# Design review: a minibinder for 2-dehydropantoate 2-reductase

The target is 2-dehydropantoate 2-reductase from a Synergistaceae bacterium.

Target sequence: MEDFFLRTGIEYDIPEDMITSLWKKFMMNTGLNQTSAILGFTYGMMQRSPSARALMRSAMEEAAAAAGAEGISLGTREIDDCFRIMDMLGAEGKTSMLQDIEARRLTEVEAFAGTVVDIADRHGLAVPVNRTYLRQIRAMEESF

Starting binder sequence: SSSISPDIIEILLRSLARNYKNPKVARALISILIESFEDDGYDFSDEDLSIIEDALAEVEEEKK

In silico complex, binder last:
């Protein structure tokens, strides 16, 4: 954070590497948090399940396409980095979104899947995984 | 540890909000930015978050 401010000074422009980092974290949250919340999985269960990892990858690929529509290039390297980060997390841990579901709190699904869907609709992109996630998590929230 | 002043946080949030014409995108990235500050140890109060929301609303209104 301090390094970002030093590069931009007090001007309104944000460096592209910080923007890319924000989009990469957005992609990570979109894939990991939402998939884990729907499945009820800890990090360890996500780590051990090839099918859960495949779902996470599919959700992140859609978030990367949405970032691309907004001018940010996220590719296989960035997706693989997200898996490396997840694979280092403590196996008994839970995402904040899963914790919200378990506590019957409203989640950040509108910020993640909601945003992916909104970008996709504006740009004619197909994002079926995130559209399904948006509907599923909204349905869960409606039952709270 | 490294605390950033509220004035600097507001400048960053306003800059991010102005970089994106789509308010849903801007708000999503601001949520990620707030999370990043919290990961660095910054503790946002309810008052801080209200100030952030007011700043976002002002930027969105300026774009109309």
């Amino acid at each position: 954070m301090e390094d970002f401010f030093l590069r931009t000074g007090i001007e309104y422009d944000i460096p592209e590497d910080m923007i890319t980092s924000l989009w990469k974290k957005f992609m990570m949250n979109t894939g990991l948090n939402q998939t884990s919340a729907i499945l009820g999985f800890t990090y360890g269960m996500m780590q051990r399940s090839p099918s859960a990892r495949a779902l996470m990858r599919s959700a992140m690929e859609e978030a990367a396409a949405a970032a691309g529509a907004e001018g940010i290039s996220l590719g296989t390297r960035e997706i693989d980095d997200c898996f490396r980060i997840m694979d280092m997390l403590g196996a008994e841990g839970k995402t904040s979104m899963l914790q919200d579901i378990e506590a019957r709190r409203l989640t950040e699904v509108e910020a993640f899947a909601g945003t992916v869907v909104d970008i996709a609709d504006r740009h004619g992109l197909a994002v079926p995984v995130n559209r399904t996630y948006l509907r599923q998590i909204r349905a869960m929230e409606e039952s709270f | 540890s490294s605390s950033i002043s509220p004035d600097i946080i507001e400048i960053l949030l306003r800059s991010l909000a102005r970089n994106y014409k789509n308010p849903k995108v801007a708000r999503a990235l601001i949520s990620i930015l707030i999370e990043s500050f919290e990961d660095d140890g910054y503790d946002f109060s309810d008052e801080d978050l209200s100030i952030i929301e007011d700043a976002l609303a002002e930027v969105e209104e300026e774009k109309k």

All structures and binding changes described here are computational predictions, and none has been checked by measurement.

## Trial 1: I8→L/N22→V

Binder I8, in helix 1, rests against target F5, and binder N22, in the following loop, hydrogen-bonds to target D118. If I8→L/N22→V is made, binding is predicted to be far poorer, so the starting design remains the running best.

The variant has no reliable bound structure. Valine cannot make the side-chain hydrogen bond, a plausible cost, although the change of shape at position 8 may also matter.

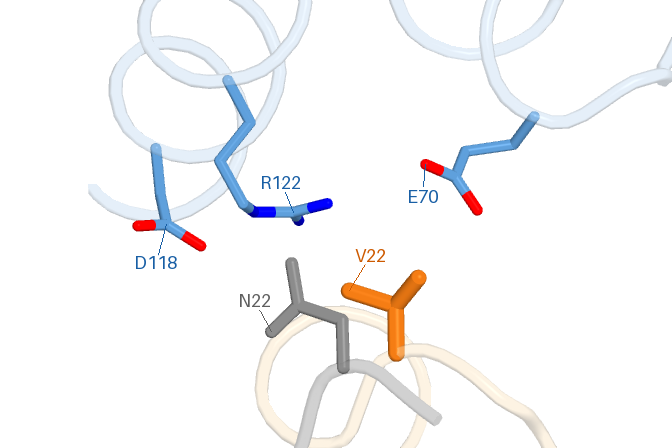
N22→V near target E70, D118 and R122, with the old side chain gray, the new one orange and target residues blue. These views use one predicted model apiece and draw its polar contacts as dashes; the text counts only contacts that most of the models share.

## Trial 2: E58→R/K63→Y

Binder E58 and K63 lie in helix 3, and neither keeps up contact with the target. Predicted binding after E58→R/K63→Y is improved, and both mutations carry forward.

The new residues also stay off the interface. Elsewhere, binder I8 gains packing against target E2 and Y12, and binder I11 against target Y12, while binder S15 and L16 lose packing against target I14 and L22, respectively. These distant changes do not clearly explain the gain.

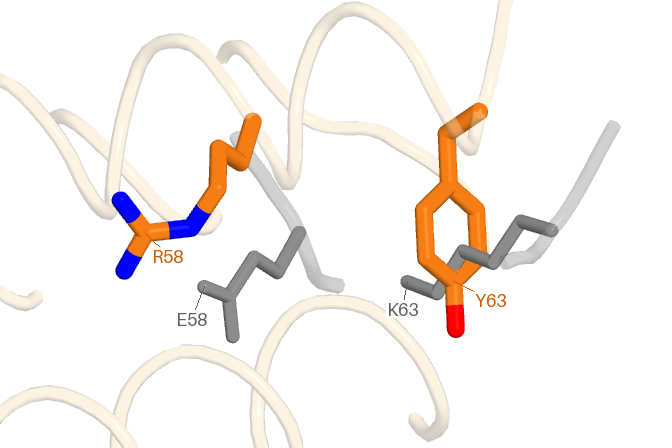
E58→R/K63→Y, with no target residue near enough to be drawn.

## Trial 3: I4→L/Y20→E

Binder I4, in the opening loop, has no lasting target contact. Binder Y20, in helix 1, hydrogen-bonds to target W23 and lies against W23 and E70. The modeling suggests that I4→L/Y20→E greatly loosens binding versus the running best, and the pair is dropped.

No dependable placement emerges. Y20→E is the likelier cause, since it removes an aromatic ring and would put a negative charge near target E70.

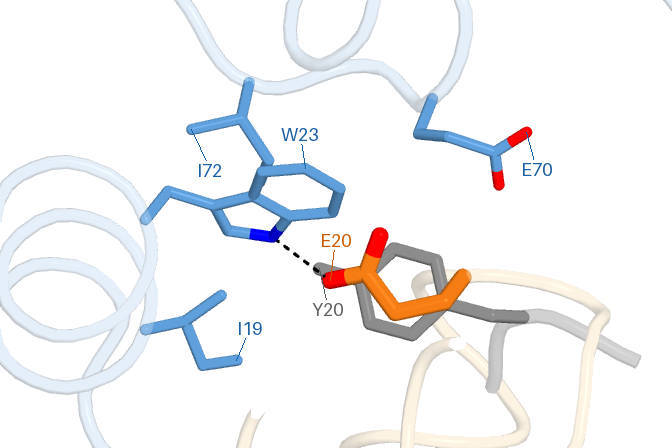
Y20→E beside target I19, W23, E70 and I72.

## Trial 4: L29→H/S31→A

In helix 2, binder L29 sits against target L22 and W23, while binder S31 only grazes target E108. With L29→H/S31→A installed, the design is expected to be a far inferior binder, and the running best stands.

The modeled complex is too uncertain to read. Polar histidine probably suits this hydrophobic patch poorly, though the loss of the serine hydroxyl may contribute.

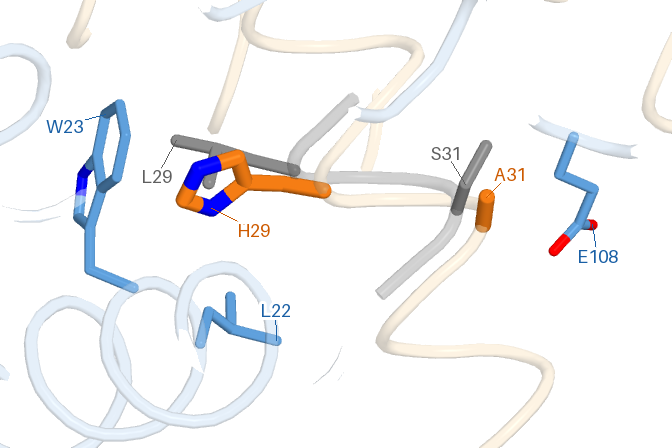
L29→H/S31→A with target L22, W23 and E108.

## Trial 5: L12→D/L16→M

In helix 1, binder L12 contacts target F5, Y12 and I14, and binder L16 also meets target I14. The L12→D/L16→M variant seems, as modeled, to bind much less strongly than the running best and is not kept.

Binder D12 merely brushes target F4, whereas M16 still reaches target I14. Binder I8 and I11 both lose target Y12. The likely problem is a carboxylate where leucine covered nonpolar surface.

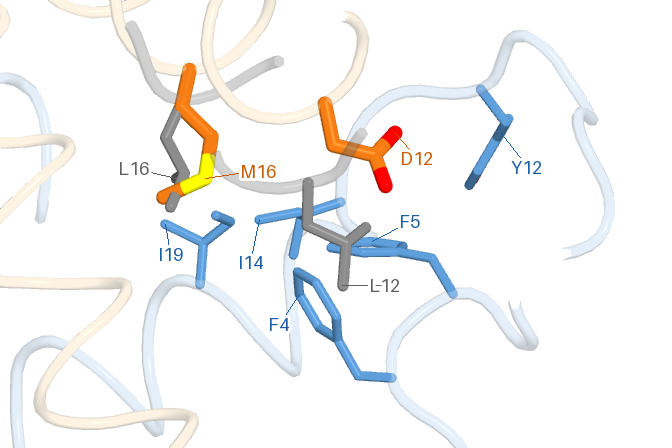
L12→D/L16→M among target F4, F5, Y12, I14 and I19.

## Trial 6: K24→S/I32→S

In helix 2, binder K24 lies along target G114, T115 and D118, and binder I32 nestles among target L22, K25, F26, N29 and F112. Under K24→S/I32→S, the interface is predicted to become weaker, so neither mutation is retained.

Binder S24 makes a backbone hydrogen bond with target T115, and S32 bonds to the backbone of target L22 and F26. However, packing against target F26, N29 and F112 disappears, as does the salt bridge from binder E35 to target K25. The new hydrogen bonds apparently cannot repay these losses.

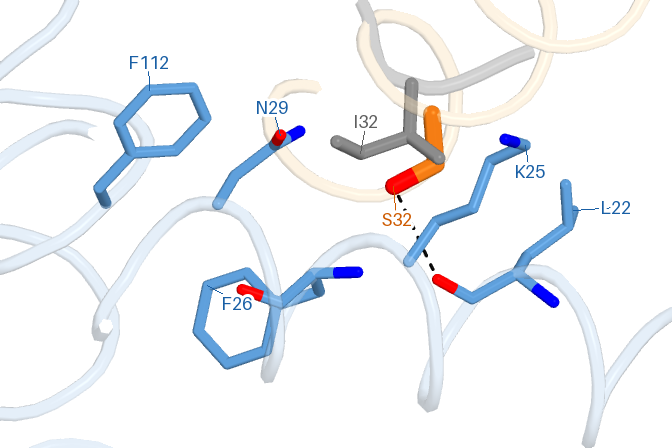
I32→S surrounded by target L22, K25, F26, N29 and F112.

## Trial 7: L12→M/L33→A

Binder L12 covers target F5, Y12 and I14, and binder L33, in helix 2, touches target L22. If L12→M/L33→A is made, binding is expected to be far poorer, and the running best is unchanged.

Binder A33 still meets target L22, but M12 only skims target I14 and M18. Flexible methionine may seat less firmly than leucine, and alanine buries less surface. Either could account for the loss.

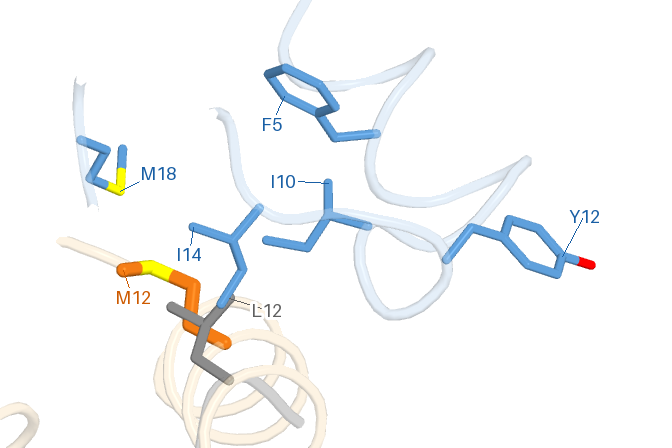
L12→M near target F5, I10, Y12, I14 and M18.

## Trial 8: I11→R/S15→G

In helix 1, binder I11 leans on target E11 and Y12, and binder S15 hydrogen-bonds to target D13. Computed binding after I11→R/S15→G is reduced, and the pair is set aside.

Binder R11 keeps only target Y12, and G15 makes glancing contact with target Y12 and I14. Glycine gives up the hydrogen bond and tends to destabilize helices, which may add to any cost of the arginine.

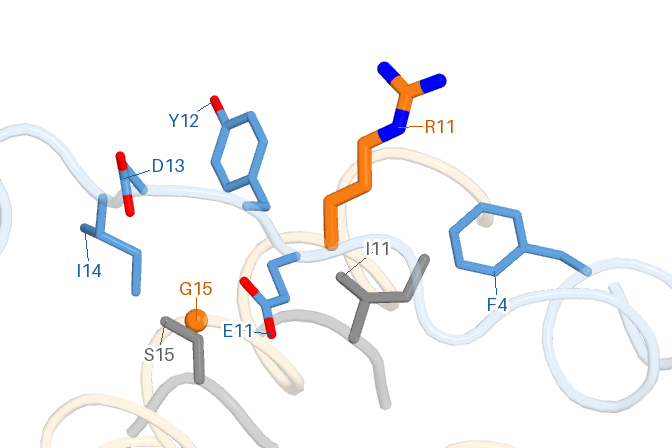
I11→R/S15→G with target F4, E11, Y12, D13 and I14.

## Trial 9: I11→R/N22→D

Binder I11 contacts target E11 and Y12, while binder N22 hydrogen-bonds to target D118. The modeled complex suggests that I11→R/N22→D loosens binding sharply versus the running best, which stays in place.

Binder R11 retains target Y12 and bonds to the backbone of target G9. Binder D22 forms a salt bridge with target R122 but also sits close to the acidic D118. Repulsion in place of a hydrogen bond plausibly outweighs the new bridge, though the two mutations are not separated.

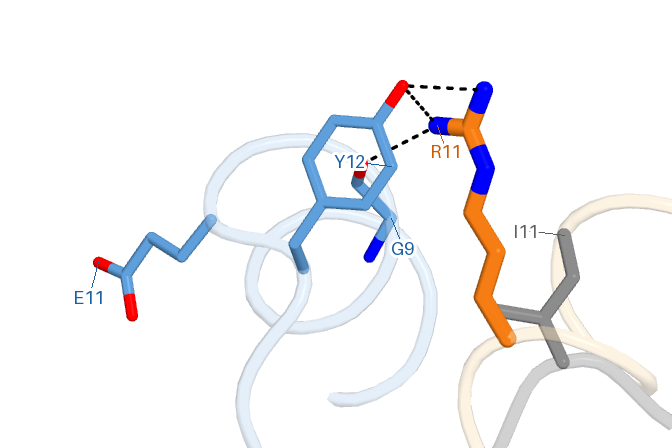
I11→R beside target G9, E11 and Y12.

## Trial 10: N19→R/V25→I

Binder N19, in helix 1, has no persistent target partner, and binder V25, in helix 2, touches target W23 and I119. With N19→R/V25→I installed, the design is predicted to be a far superior binder and becomes the running best.

Binder R19 forms a salt bridge with target E16 and lies against target I19. Binder I25 keeps the valine's partners and adds target E70. Binder S15 also trades its bond to target D13 for one to the backbone of target Y12. Charge pairing and fuller packing probably both help, but their shares are unknown.

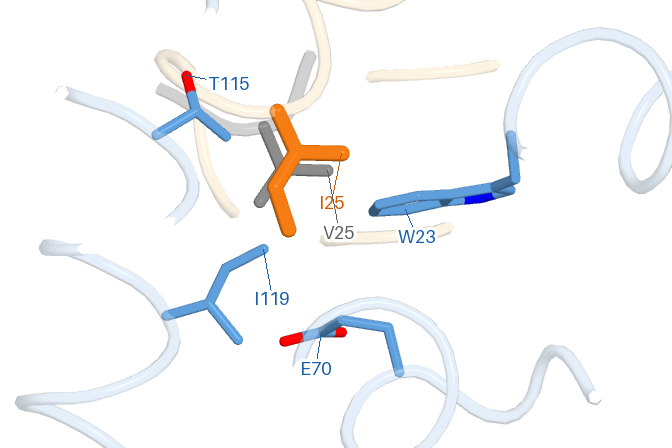
V25→I among target W23, E70, T115 and I119.

## Trial 11: I11→R/L16→V

Binder I11 now rests on target F5 and L6, and binder L16 on target I14. In the prediction, the I11→R/L16→V variant seems to bind less strongly than the running best, and it is dropped.

Binder R11 only brushes target F5, G9, I10 and Y12, and V16 scarcely reaches target I14. A charged residue and a shorter one appear to thin the hydrophobic face of helix 1.

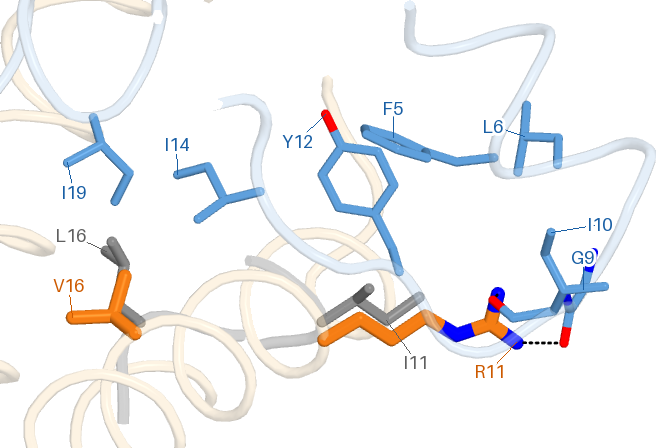
I11→R/L16→V near target F5, L6, G9, I10, Y12 and I14.

## Trial 12: L12→Y/S36→M

Binder L12 contacts target Y12 and I14, while binder S36, in helix 2, just grazes target K25. Under L12→Y/S36→M, the interface is expected to become stronger, and both mutations join the running best.

The binder's new Y12 keeps target Y12 and I14 and extends to target M18. Binder M36 settles against target L22 and K25. Both larger side chains likely bury more nonpolar surface, so neither takes sole credit.

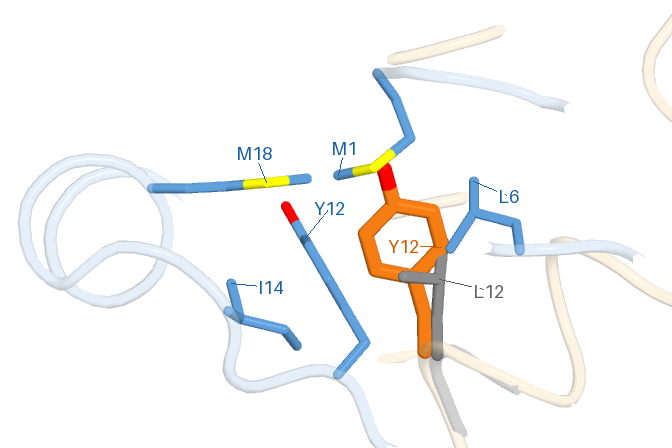
Binder L12→Y with target M1, L6, Y12, I14 and M18.

## Trial 13: R19→F/N22→F

Binder R19 pairs with target E16 and touches target I19, and binder N22 hydrogen-bonds to target D118. If R19→F/N22→F is made, binding is predicted to be far poorer, so the running best holds.

The binder shifts on the target. Its F19 finds no stable partner, while F22 lies against target E70 and R122. That packing apparently cannot replace the salt bridge and hydrogen bond, which may help position the binder.

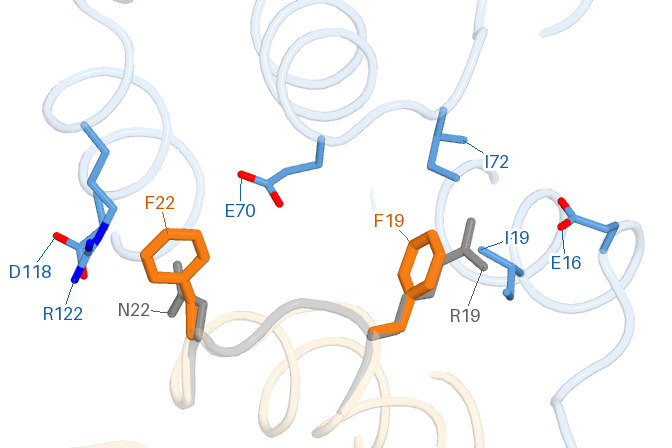
R19→F/N22→F near target E16, I19, E70, D118 and R122.

## Trial 14: S5→F/K24→R

Binder S5, in the opening loop, makes no consistent target contact, and binder K24 touches target D118. Modeled binding after S5→F/K24→R is reduced, and neither mutation carries forward.

Binder F5 remains unengaged. Binder R24 gains a salt bridge and a backbone hydrogen bond with target E110 and lies along target G114, T115 and D118. Meanwhile, binder S15 and R18 lose their bonds to the backbone of target Y12. That loss may explain the result, though how the mutations cause it is unclear.

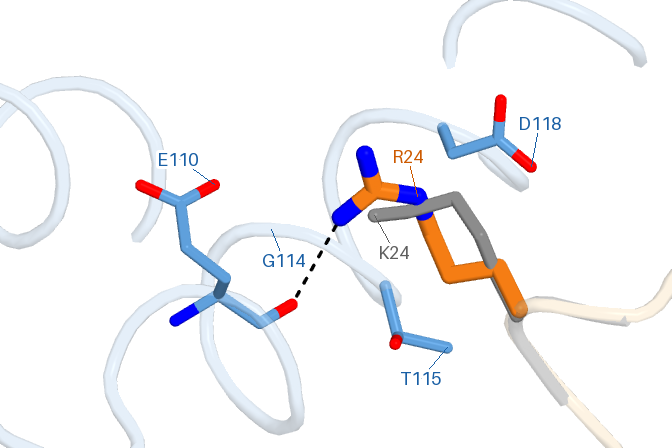
K24→R beside target E110, G114, T115 and D118.

## Trial 15: K24→R/I32→V

Binder K24 meets target D118, and binder I32 contacts target L22, K25, F26, N29 and F112. The modeled complex suggests that K24→R/I32→V leaves binding about the same as in the running best, which is retained.

Binder R24 again forms a salt bridge with target E110, and V32 keeps every partner except target N29. Both mutations may be nearly neutral, or a gain in charge pairing may offset a loss of packing.

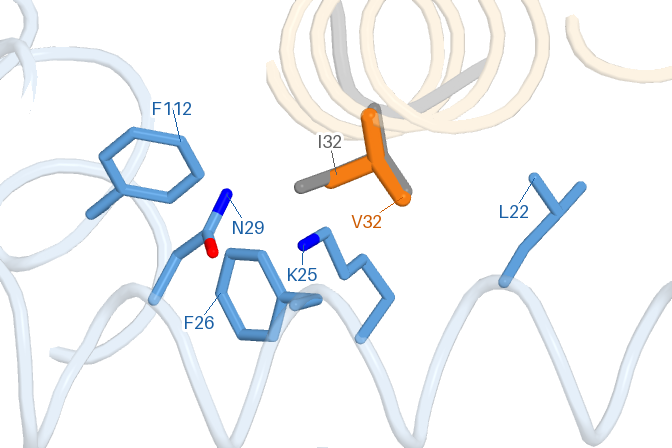
I32→V among target L22, K25, F26, N29 and F112.

## Trial 16: R18→V/R19→P

In helix 1, binder R18 touches target E11 and bonds to the backbone of target Y12, while binder R19 engages target E16 and I19. With R18→V/R19→P installed, the design is predicted to be a far inferior binder and is not kept.

Neither new residue holds a target contact. The binder moves, and its Y12 loses target Y12 and M18. Removing both arginines' interactions is a likely cause, and proline may also distort the helix.

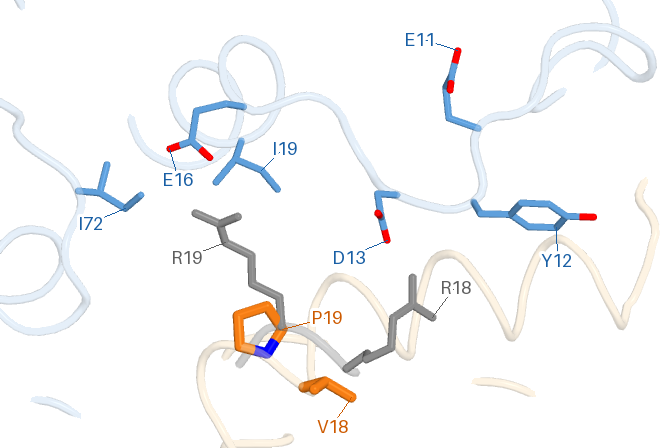
R18→V/R19→P near target E11, Y12, D13, E16 and I19.

## The final design and what the target wants

The overall best is the design from trial 12, which carries L12→Y/N19→R/V25→I/S36→M/E58→R/K63→Y. It is predicted to bind far better than the start, and its interface is modeled with confidence.

Final binder sequence: SSSISPDIIEIYLRSLARRYKNPKIARALISILIEMFEDDGYDFSDEDLSIIEDALARVEEEYK

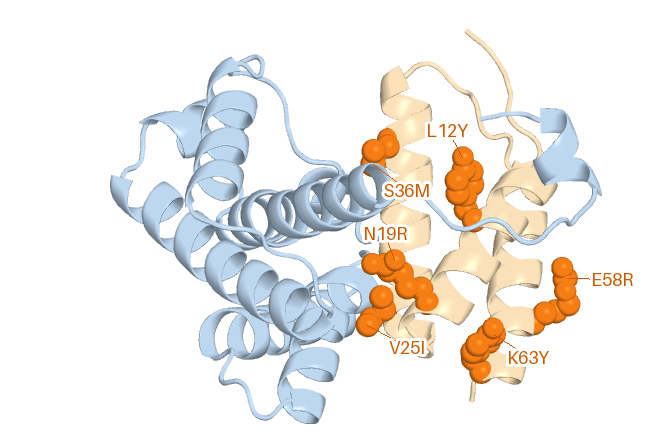
The final complex, with the target pale blue, the binder pale orange and side chains that differ from the start as orange spheres.

Because the mutations come in pairs, preferences at single positions are inferences. The predictions favor a hydrophobic face on helix 2, with binder I25, A28, L29, I32, L33 and M36 covering the patch around target L22, W23 and F26. On helix 1, they favor nonpolar residues at 11 and 16, a tyrosine at 12 that spans target Y12, I14 and M18, and another at 20 against target W23.

Around this core, the favored design has matched polar partners. Binder R19 pairs with target E16, neutral N22 with target D118, S31 with target E108, and E35 and D39 with target K25. Binder S15 and R18 hold the backbone of target Y12. Binder R58 and Y63 accompany a predicted gain without steady contact, and R24 with V32 appears tolerated.

The predictions disfavor variants with an acid at binder position 12, 20 or 22, arginine at 11, a polar residue at 29 or 32, or glycine or proline at 15 or 19, respectively. They also disfavor trading the polar contacts at 18, 19 and 22 for hydrophobic side chains.